A protein surface that mixes acidic side chains with hydrophobic ones sets a binder a difficult problem. Carboxylates are costly to pull out of water unless they find new partners, while the nonpolar groups beside them gain from being covered. The DUF1902 domain-containing protein from Pelistega offered such a site, spread over strand, loop and helix.

Target sequence: MFKYRVGLPFWRSLARMGITLSVMIEVLHDNEANVFVVTSPNLHGLIVEASDIKALLHEIHSSIDELLYEELSHQVNVNIKIAGVAYV

Starting nanobody (VHH): EVQLVESGGGLVQAGGSLRLSCAASGFTFKIINMTWYRQAPGKEREWVAAITRDGYTNYADSVKGRFTISRDNSKNTVYLQMNSLKPEDTAVYYCNVATLSPSGTRYSYWGQGTQVTVSS

Predicted complex (target, then binder):
């Protein structure tokens, strides 16, 4: 299945054509504070924190959908790809 | 009623500093994220910086090292300290507040913006 990374040339036009967008995420696990923090190198503005993995996954999807809707004014198909994991 | 009160914009020379603030009130649901965006004439709105409830931050590459976001949870206020300002920082700066309902629904709210003009 063809997926096009958010932020590459023409990504908005491809999204309007129904192409699935990919969003890369970076996960930070702060073990002492028992919290996960997620950011994205290609969907700027994504920042999510949650204390458990189920809540984290829900918040990531909700936040991506909202951010892309604010930018595109329509709902799009998104694939999430983990770019990295870090521990503190 | 929900209110976002922005302040701190103005005219400043290159190399100067400004501090923006946005006070948020009247929210029924828990505020989770507070964010600054900016929009220059003829350009799309650009994310600048965000801060979570627990103080985790992230910044756009173009402002890292020059801008600092902070928040005062007791006042539901977000700040943007802007140092070493450049003419390309000229824009209307918007405050965005995200809330989370008990059912897990996310809502976001936008301020009306404050103008920042950096002259050379």
């Amino acid at each position: 299945m063809f997926k096009y990374r958010v932020g590459l040339p023409f990504w908005r036009s491809l999204a309007r054509m129904g192409i699935t967008l990919s969003v890369m995420i970076e996960v930070l696990h702060d073990n002492e504070a028992n919290v996960f923090v997620v950011t994205s190198p290609n969907l700027h503005g994504l920042i999510v924190e949650a204390s458990d993995i189920k809540a984290l996954l829900h918040e990531i999807h909700s936040s991506i959908d909202e951010l892309l809707y604010e930018e595109l004014s329509h709902q799009v198909n998104v694939n999430i790809k983990i770019a990295g994991v870090a521990y503190v | 009623e929900v209110q976002l009160v922005e302040s701190g914009g103005g005219l400043v020379q290159a190399g100067g500093s400004l501090r923006l603030s946005c006070a948020a009130s009247g929210f029924t649901f828990k505020i989770i994220n507070m964010t600054w965006y900016r929009q220059a004439p003829g350009k799309e709105r650009e994310w600048v910086a965000a801060i979570t409830r627990d103080g985790y931050t992230n910044y756009a590459d173009s402002v890292k090292g020059r801008f600092t976001i902070s928040r005062d949870n007791s006042k539901n206020t977000v700040y943007l300290q802007m140092n070493s300002l450049k003419p390309e920082d000229t824009a209307v700066y918007y405050c965005n507040v995200a809330t989370l309902s008990p059912s897990g629904t996310r809502y976001s709210y936008w301020g009306q913006g404050t103008q920042v003009t950096v002259s050379s």

Every structure and binding outcome here was computed, and none was measured. Residues are numbered sequentially along each chain, not by an antibody scheme. Mutations always belong to the binder, and each step was compared with the running best, initially the starting design.

The first step was R106S, in CDR3. The arginine lay against the target's helix, hydrogen-bonding to S63 and forming a salt bridge with E66. The variant was a much poorer predicted binder. It had no reliable pose, but serine has neither arginine's reach nor its charge, so the salt bridge was a likely casualty.

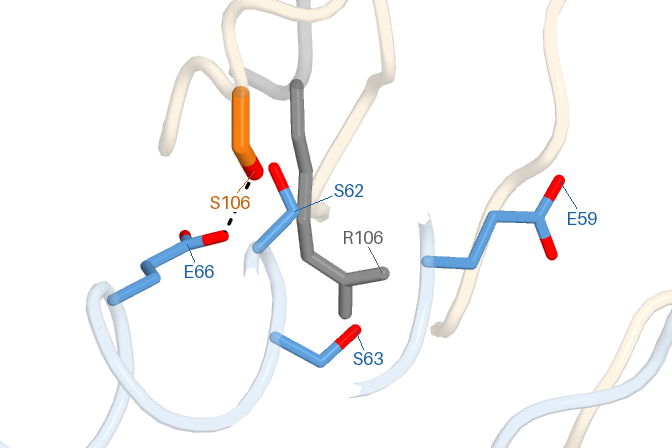
R106S beside target E59, S62, S63 and E66, with the old side chain gray, the new one orange and the target's residues blue. The close-ups each come from a single predicted structure, whose polar contacts are dashed; the discussion ignores those that don't recur across predictions.

R106L put a hydrophobic side chain in place of the same arginine, which had also packed against target S63 and E66. This too gave a much poorer predicted binder, and its placement was uncertain. Leucine can mimic part of arginine's carbon stem, but offers nothing to a hydroxyl or carboxylate.

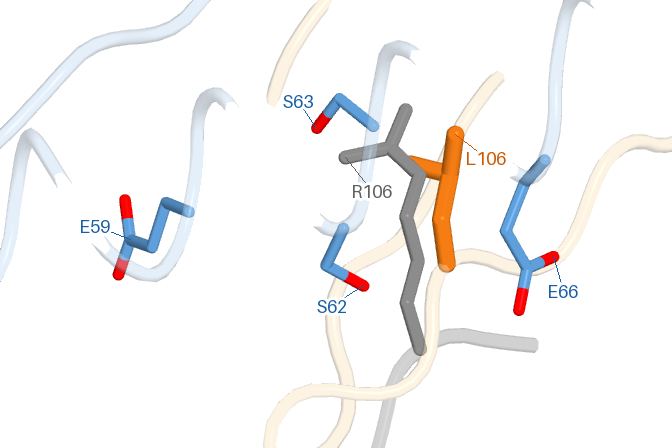
R106L with target E59, S62, S63 and E66.

Next, R106N exchanged the arginine's bonds to target S63 and E66 for a neutral amide. Predicted binding was far poorer, and no dependable pose emerged. Asparagine can donate hydrogen bonds, which suggested that polarity without length or charge was insufficient here.

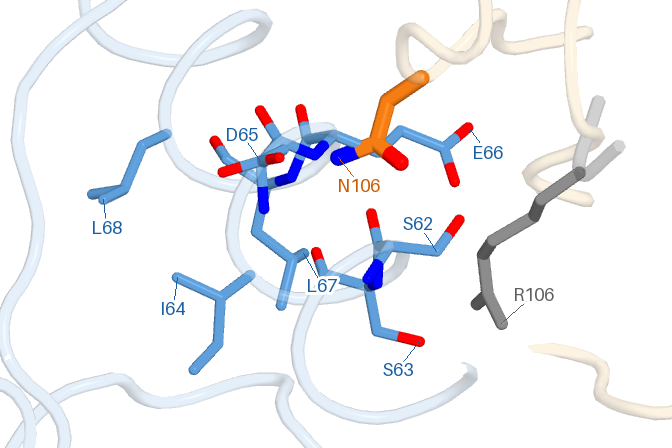
R106N, laid onto the earlier design's pose, near target S62, S63, E66 and L67.

Y56W moved to CDR2, where the tyrosine hydrogen-bonded to target D30 and rested on V35, V37 and E49. The result was a poorer predicted binder, with no trustworthy pose to inspect. Tryptophan is bulkier and lacks the hydroxyl, so it may have fitted the strands less well or missed D30.

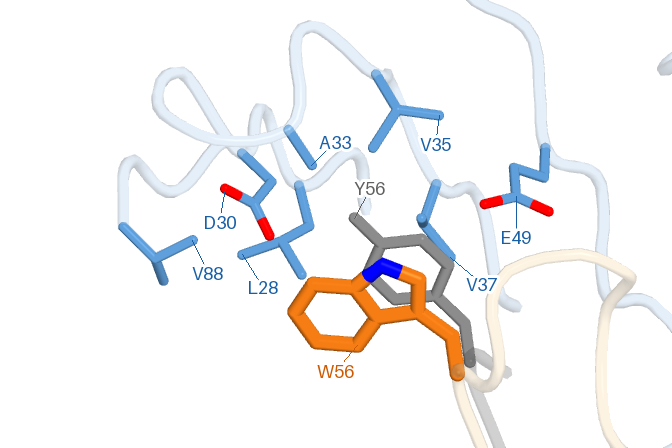
Y56W among target L28, D30, V35, V37 and E49.

R106T placed a small, branched alcohol where arginine had engaged target S63 and E66. It was a much poorer predicted binder and could not be positioned with confidence. Like serine, threonine was probably too short and too neutral. The starting design remained the running best.

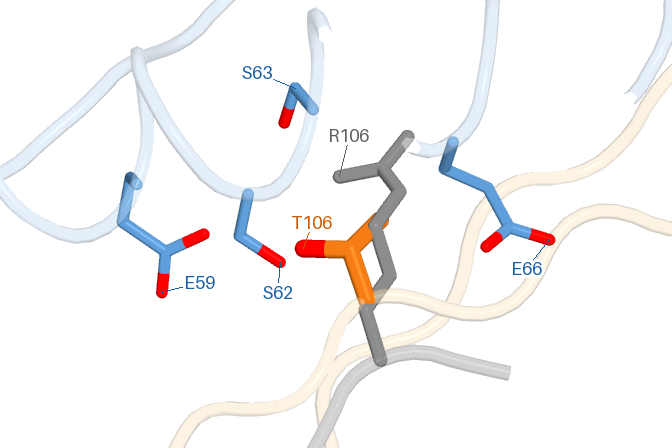
R106T with target E59, S62, S63 and E66.

D54S changed a CDR2 aspartate whose backbone hydrogen-bonded to target E49 while its negative side chain pressed against that same glutamate. The variant was a better predicted binder and became the running best. Serine kept the backbone bond and added one from its hydroxyl, apparently turning repulsion into attraction. Nearby, binder Y56 shifted its packing from target V35 toward L28 and D30.

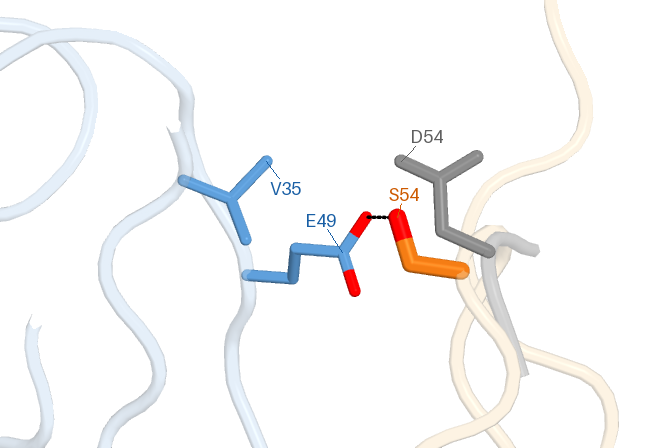
D54S beside target V35 and E49.

The following step combined R53L/G104Y. Binder R53 only grazed target E49, and G104 made a backbone hydrogen bond to target H58. Together the mutations gave a better predicted binder, and both were kept. L53 still only brushed E49, but Y104 lay across target K54, A55 and H58, and binder I32 picked up contact with target E59. Covering the helix with a ring was a plausible benefit, although the effects of the two mutations could not be separated.

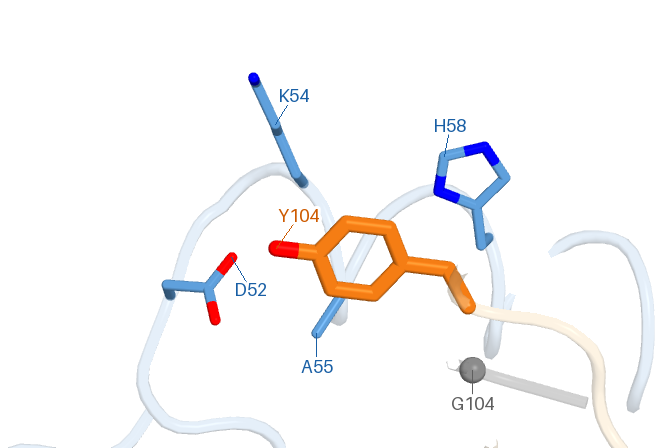
G104Y with target D52, K54, A55 and H58.

L100Y enlarged a CDR3 leucine that by then made only glancing contact with target A55 and E59. This was a much poorer predicted binder, for which no convincing pose was found. A broad, rigid ring may have been hard to accommodate against the helix.

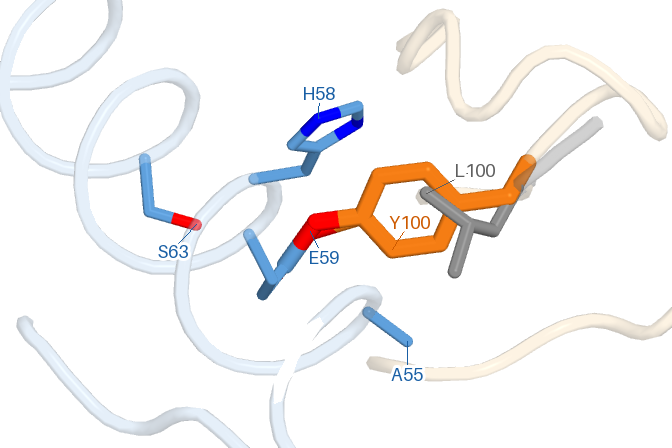
L100Y near target A55, H58, E59 and S63.

L53V shortened the CDR2 leucine at the fringe of target E49. A poorer predicted binder resulted. Valine made the same faint contact, so the interface offered no explanation.

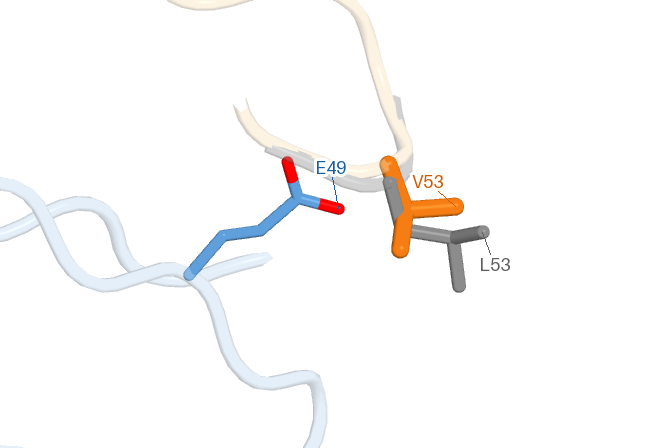
L53V beside target E49.

L100R brought a positive charge to the position where leucine skimmed target A55 and E59. It produced a better predicted binder and was carried forward. Arginine packed against both residues and formed a salt bridge with E59. Its flexible stem probably fitted where tyrosine's ring had not, while delivering a partner to the carboxylate.

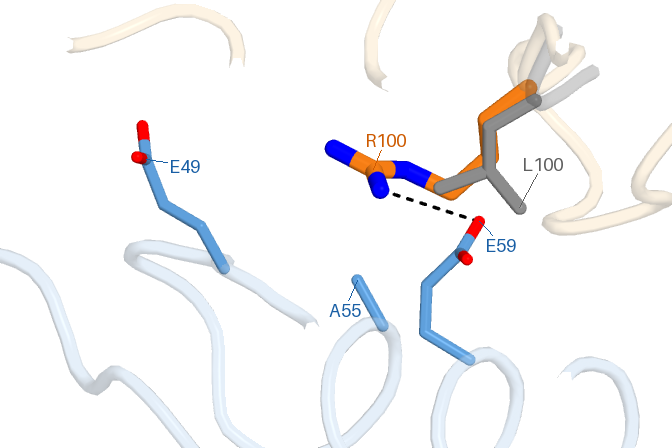
L100R with target E49, A55 and E59.

T52K/R106K introduced two lysines. Binder T52 had packed against target I47 and E49 and hydrogen-bonded to the latter, while R106 now formed salt bridges with target E59 and E66 and touched S62 and S63. The pair made a far poorer predicted binder, without a credible pose. Lysine might have crowded threonine's space or failed to match arginine's broad bonding tip, and either change could have been responsible.

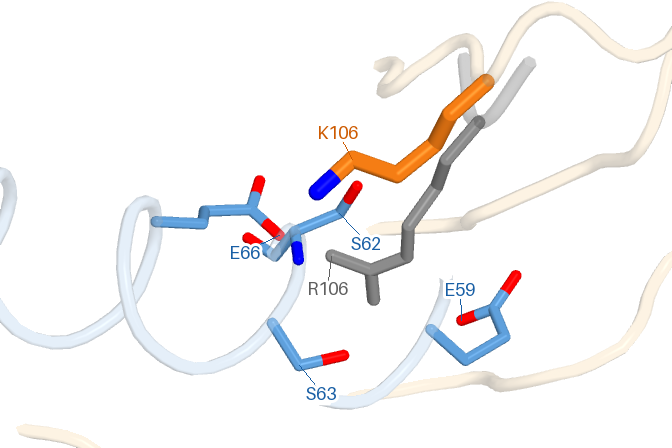
R106K, laid onto the earlier design's pose, with target E59, S62, S63 and E66.

Then came N33I/N58D/S103G. In CDR1, N33 hydrogen-bonded to the backbone of target I47. Binder N58 bonded to the backbone of target H44 and L46 and leaned on I47, while S103 had no lasting contact. The combination was a better predicted binder and became the running best.

I33 now packed against target I47 and V48, D58 only skirted T39 and I47, and G103 stayed clear. Binder A50 also met target I47, R100 bonded to the backbone of target E49, and I32 moved from target E59 to E49, while W110 lost target E70. Closer hydrophobic packing may have outweighed the lost hydrogen bonds, but no single mutation could be credited.

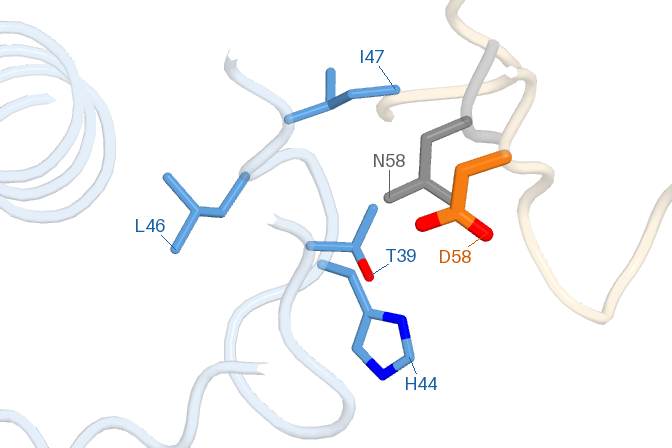
N58D with target T39, H44, L46 and I47.

R106V revisited the arginine that rested on target S62 and S63 and paired with E66. The design was a much poorer predicted binder. Valine touched only target E59, and distant contacts loosened, including the bond from binder Y56 to target D30. This suggested that the arginine helped hold the whole nanobody in position.

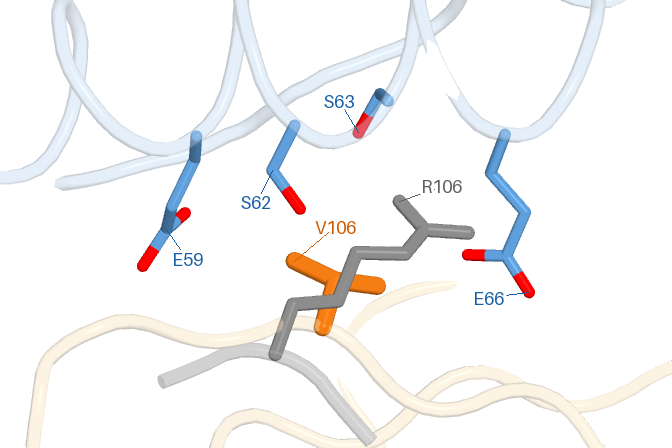
R106V with target E59, S62, S63 and E66.

S54G stripped the side chain from the serine that bonded to target E49 through both backbone and hydroxyl. Predicted binding became far poorer. The backbone bond survived, but binder I32 lost target E49, I33 lost V48, and Y104 lost a hydrogen bond to target D52. The missing hydroxyl, perhaps with added loop flexibility, was the likely cause.

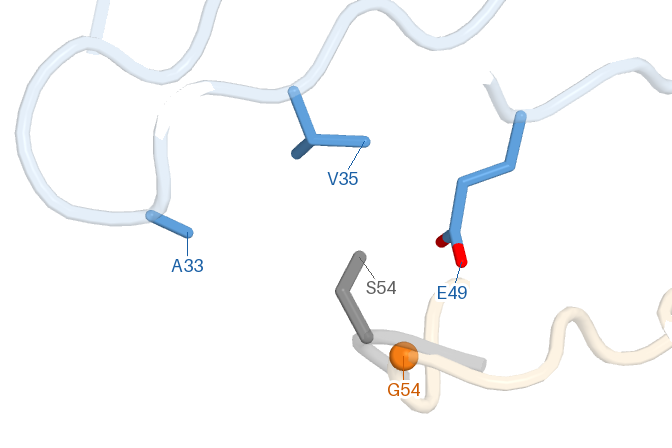
S54G near target A33, V35 and E49.

S54Y replaced the same E49-bonded serine with a large aromatic residue. This variant was a poorer predicted binder. Tyrosine kept the backbone bond and packed against target A33, V35 and E49, and binder L53 gained a backbone bond to E49. However, the side-chain hydrogen bond vanished, as did the salt bridge from binder R106 to target E66. Extra surface apparently did not repay those losses.

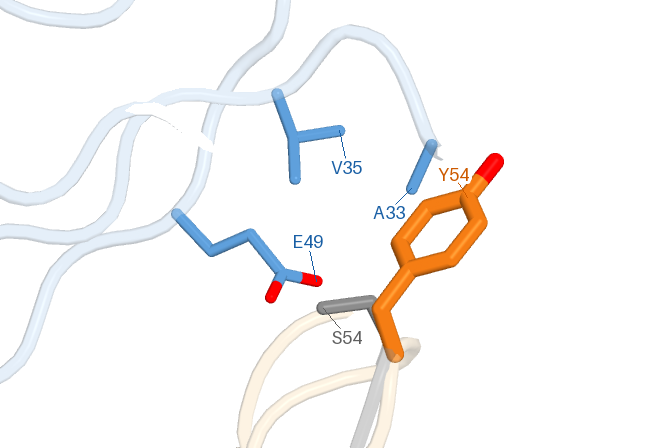
S54Y near target A33, V35 and E49.

I33N/D58E/Y104G restored two original residues and lengthened an acid. Binder I33 had covered target I47 and V48, D58 had lightly touched T39 and I47, and Y104 had bonded to target D52 while lying on K54, A55 and H58. The outcome was a much poorer predicted binder. N33 and G104 recovered their earlier hydrogen bonds, and E58 packed against target T39 and I47. Losing the isoleucine and tyrosine packing probably hurt, though the blame could not be divided among the mutations.

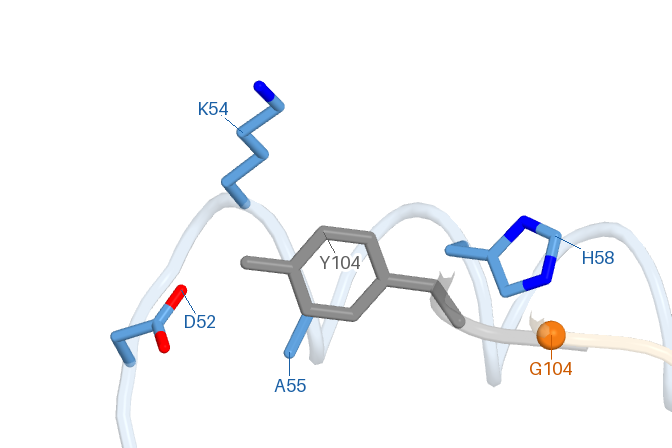
Y104G with target D52, K54, A55 and H58.

D58P/Y104D altered the aspartate on the margin of target T39 and I47, along with the tyrosine spanning target D52, K54, A55 and H58. It yielded a far poorer predicted binder. P58 just reached target I47, D104 contacted only H58, and the pose shifted, with binder T52 leaving target I47 and R106 bonding to that residue's backbone. Proline may have strained the binder, or a new acid may have been unwelcome on an acidic surface.

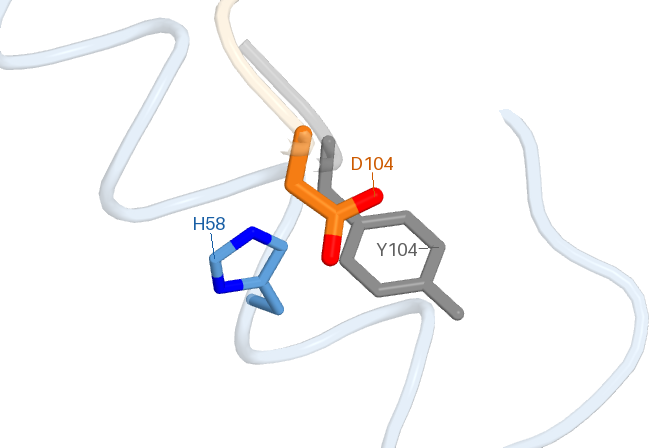
Y104D near target H58, with the old binder laid onto the new pose.

L53V was tried again on the updated running best, where leucine still had minimal contact with target E49. Once more it was a poorer predicted binder. Valine's own contact was unchanged, but binder I32, I33 and A50 lost packing against target E49, V48 and I47, respectively. An indirect effect on loop shape was possible.

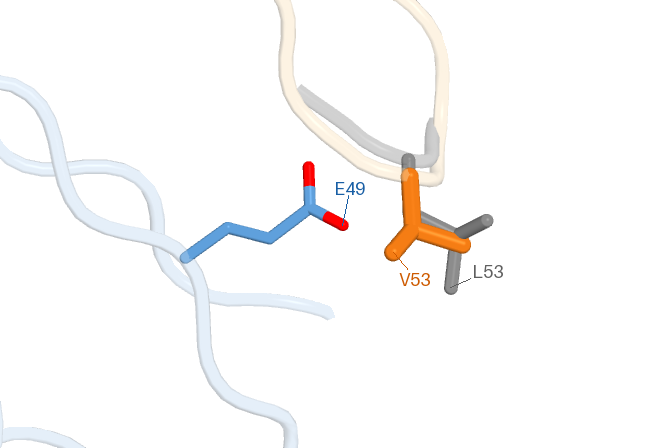
L53V in the updated design, beside target E49.

The best design overall carried N33I/R53L/D54S/N58D/L100R/S103G/G104Y. It was a much better predicted binder than the start, with an interface modelled at moderate confidence.

Final sequence: EVQLVESGGGLVQAGGSLRLSCAASGFTFKIIIMTWYRQAPGKEREWVAAITLSGYTDYADSVKGRFTISRDNSKNTVYLQMNSLKPEDTAVYYCNVATRSPGYTRYSYWGQGTQVTVSS

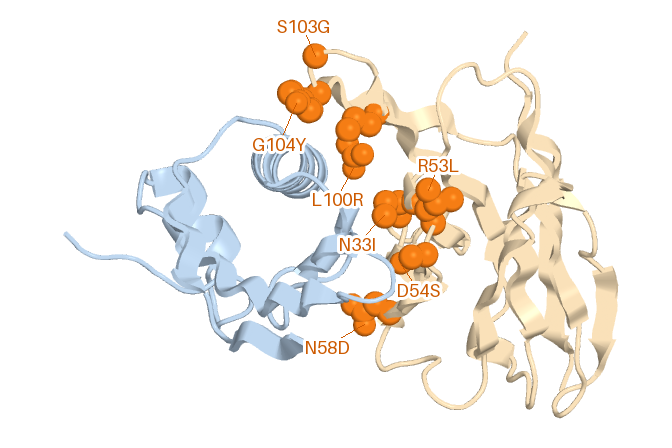
The final complex, with the target pale blue, the binder pale orange and the side chains that differ from the start as orange spheres.

For this target, the predictions favored long, positive side chains facing the helix acids, with binder R106 paired to target E66 and R100 to E59. Around the strands they favored precise hydrogen bonding, with a small hydroxyl at binder position 54 for target E49, T52 retained beside it, and Y56 reaching target D30. Hydrophobic cover from binder I33 over target I47 and V48, and from Y104 over the helix, also appeared useful, though both were tested only alongside other mutations.

The predictions argued against neutral replacements at binder position 106, an acid, glycine or tyrosine at 54, tryptophan at 56, tyrosine at 100, and valine instead of leucine at 53. Overall, they favored giving the target's carboxylates partners of the right length and charge, and covering the nonpolar surface between them without disturbing those pairings.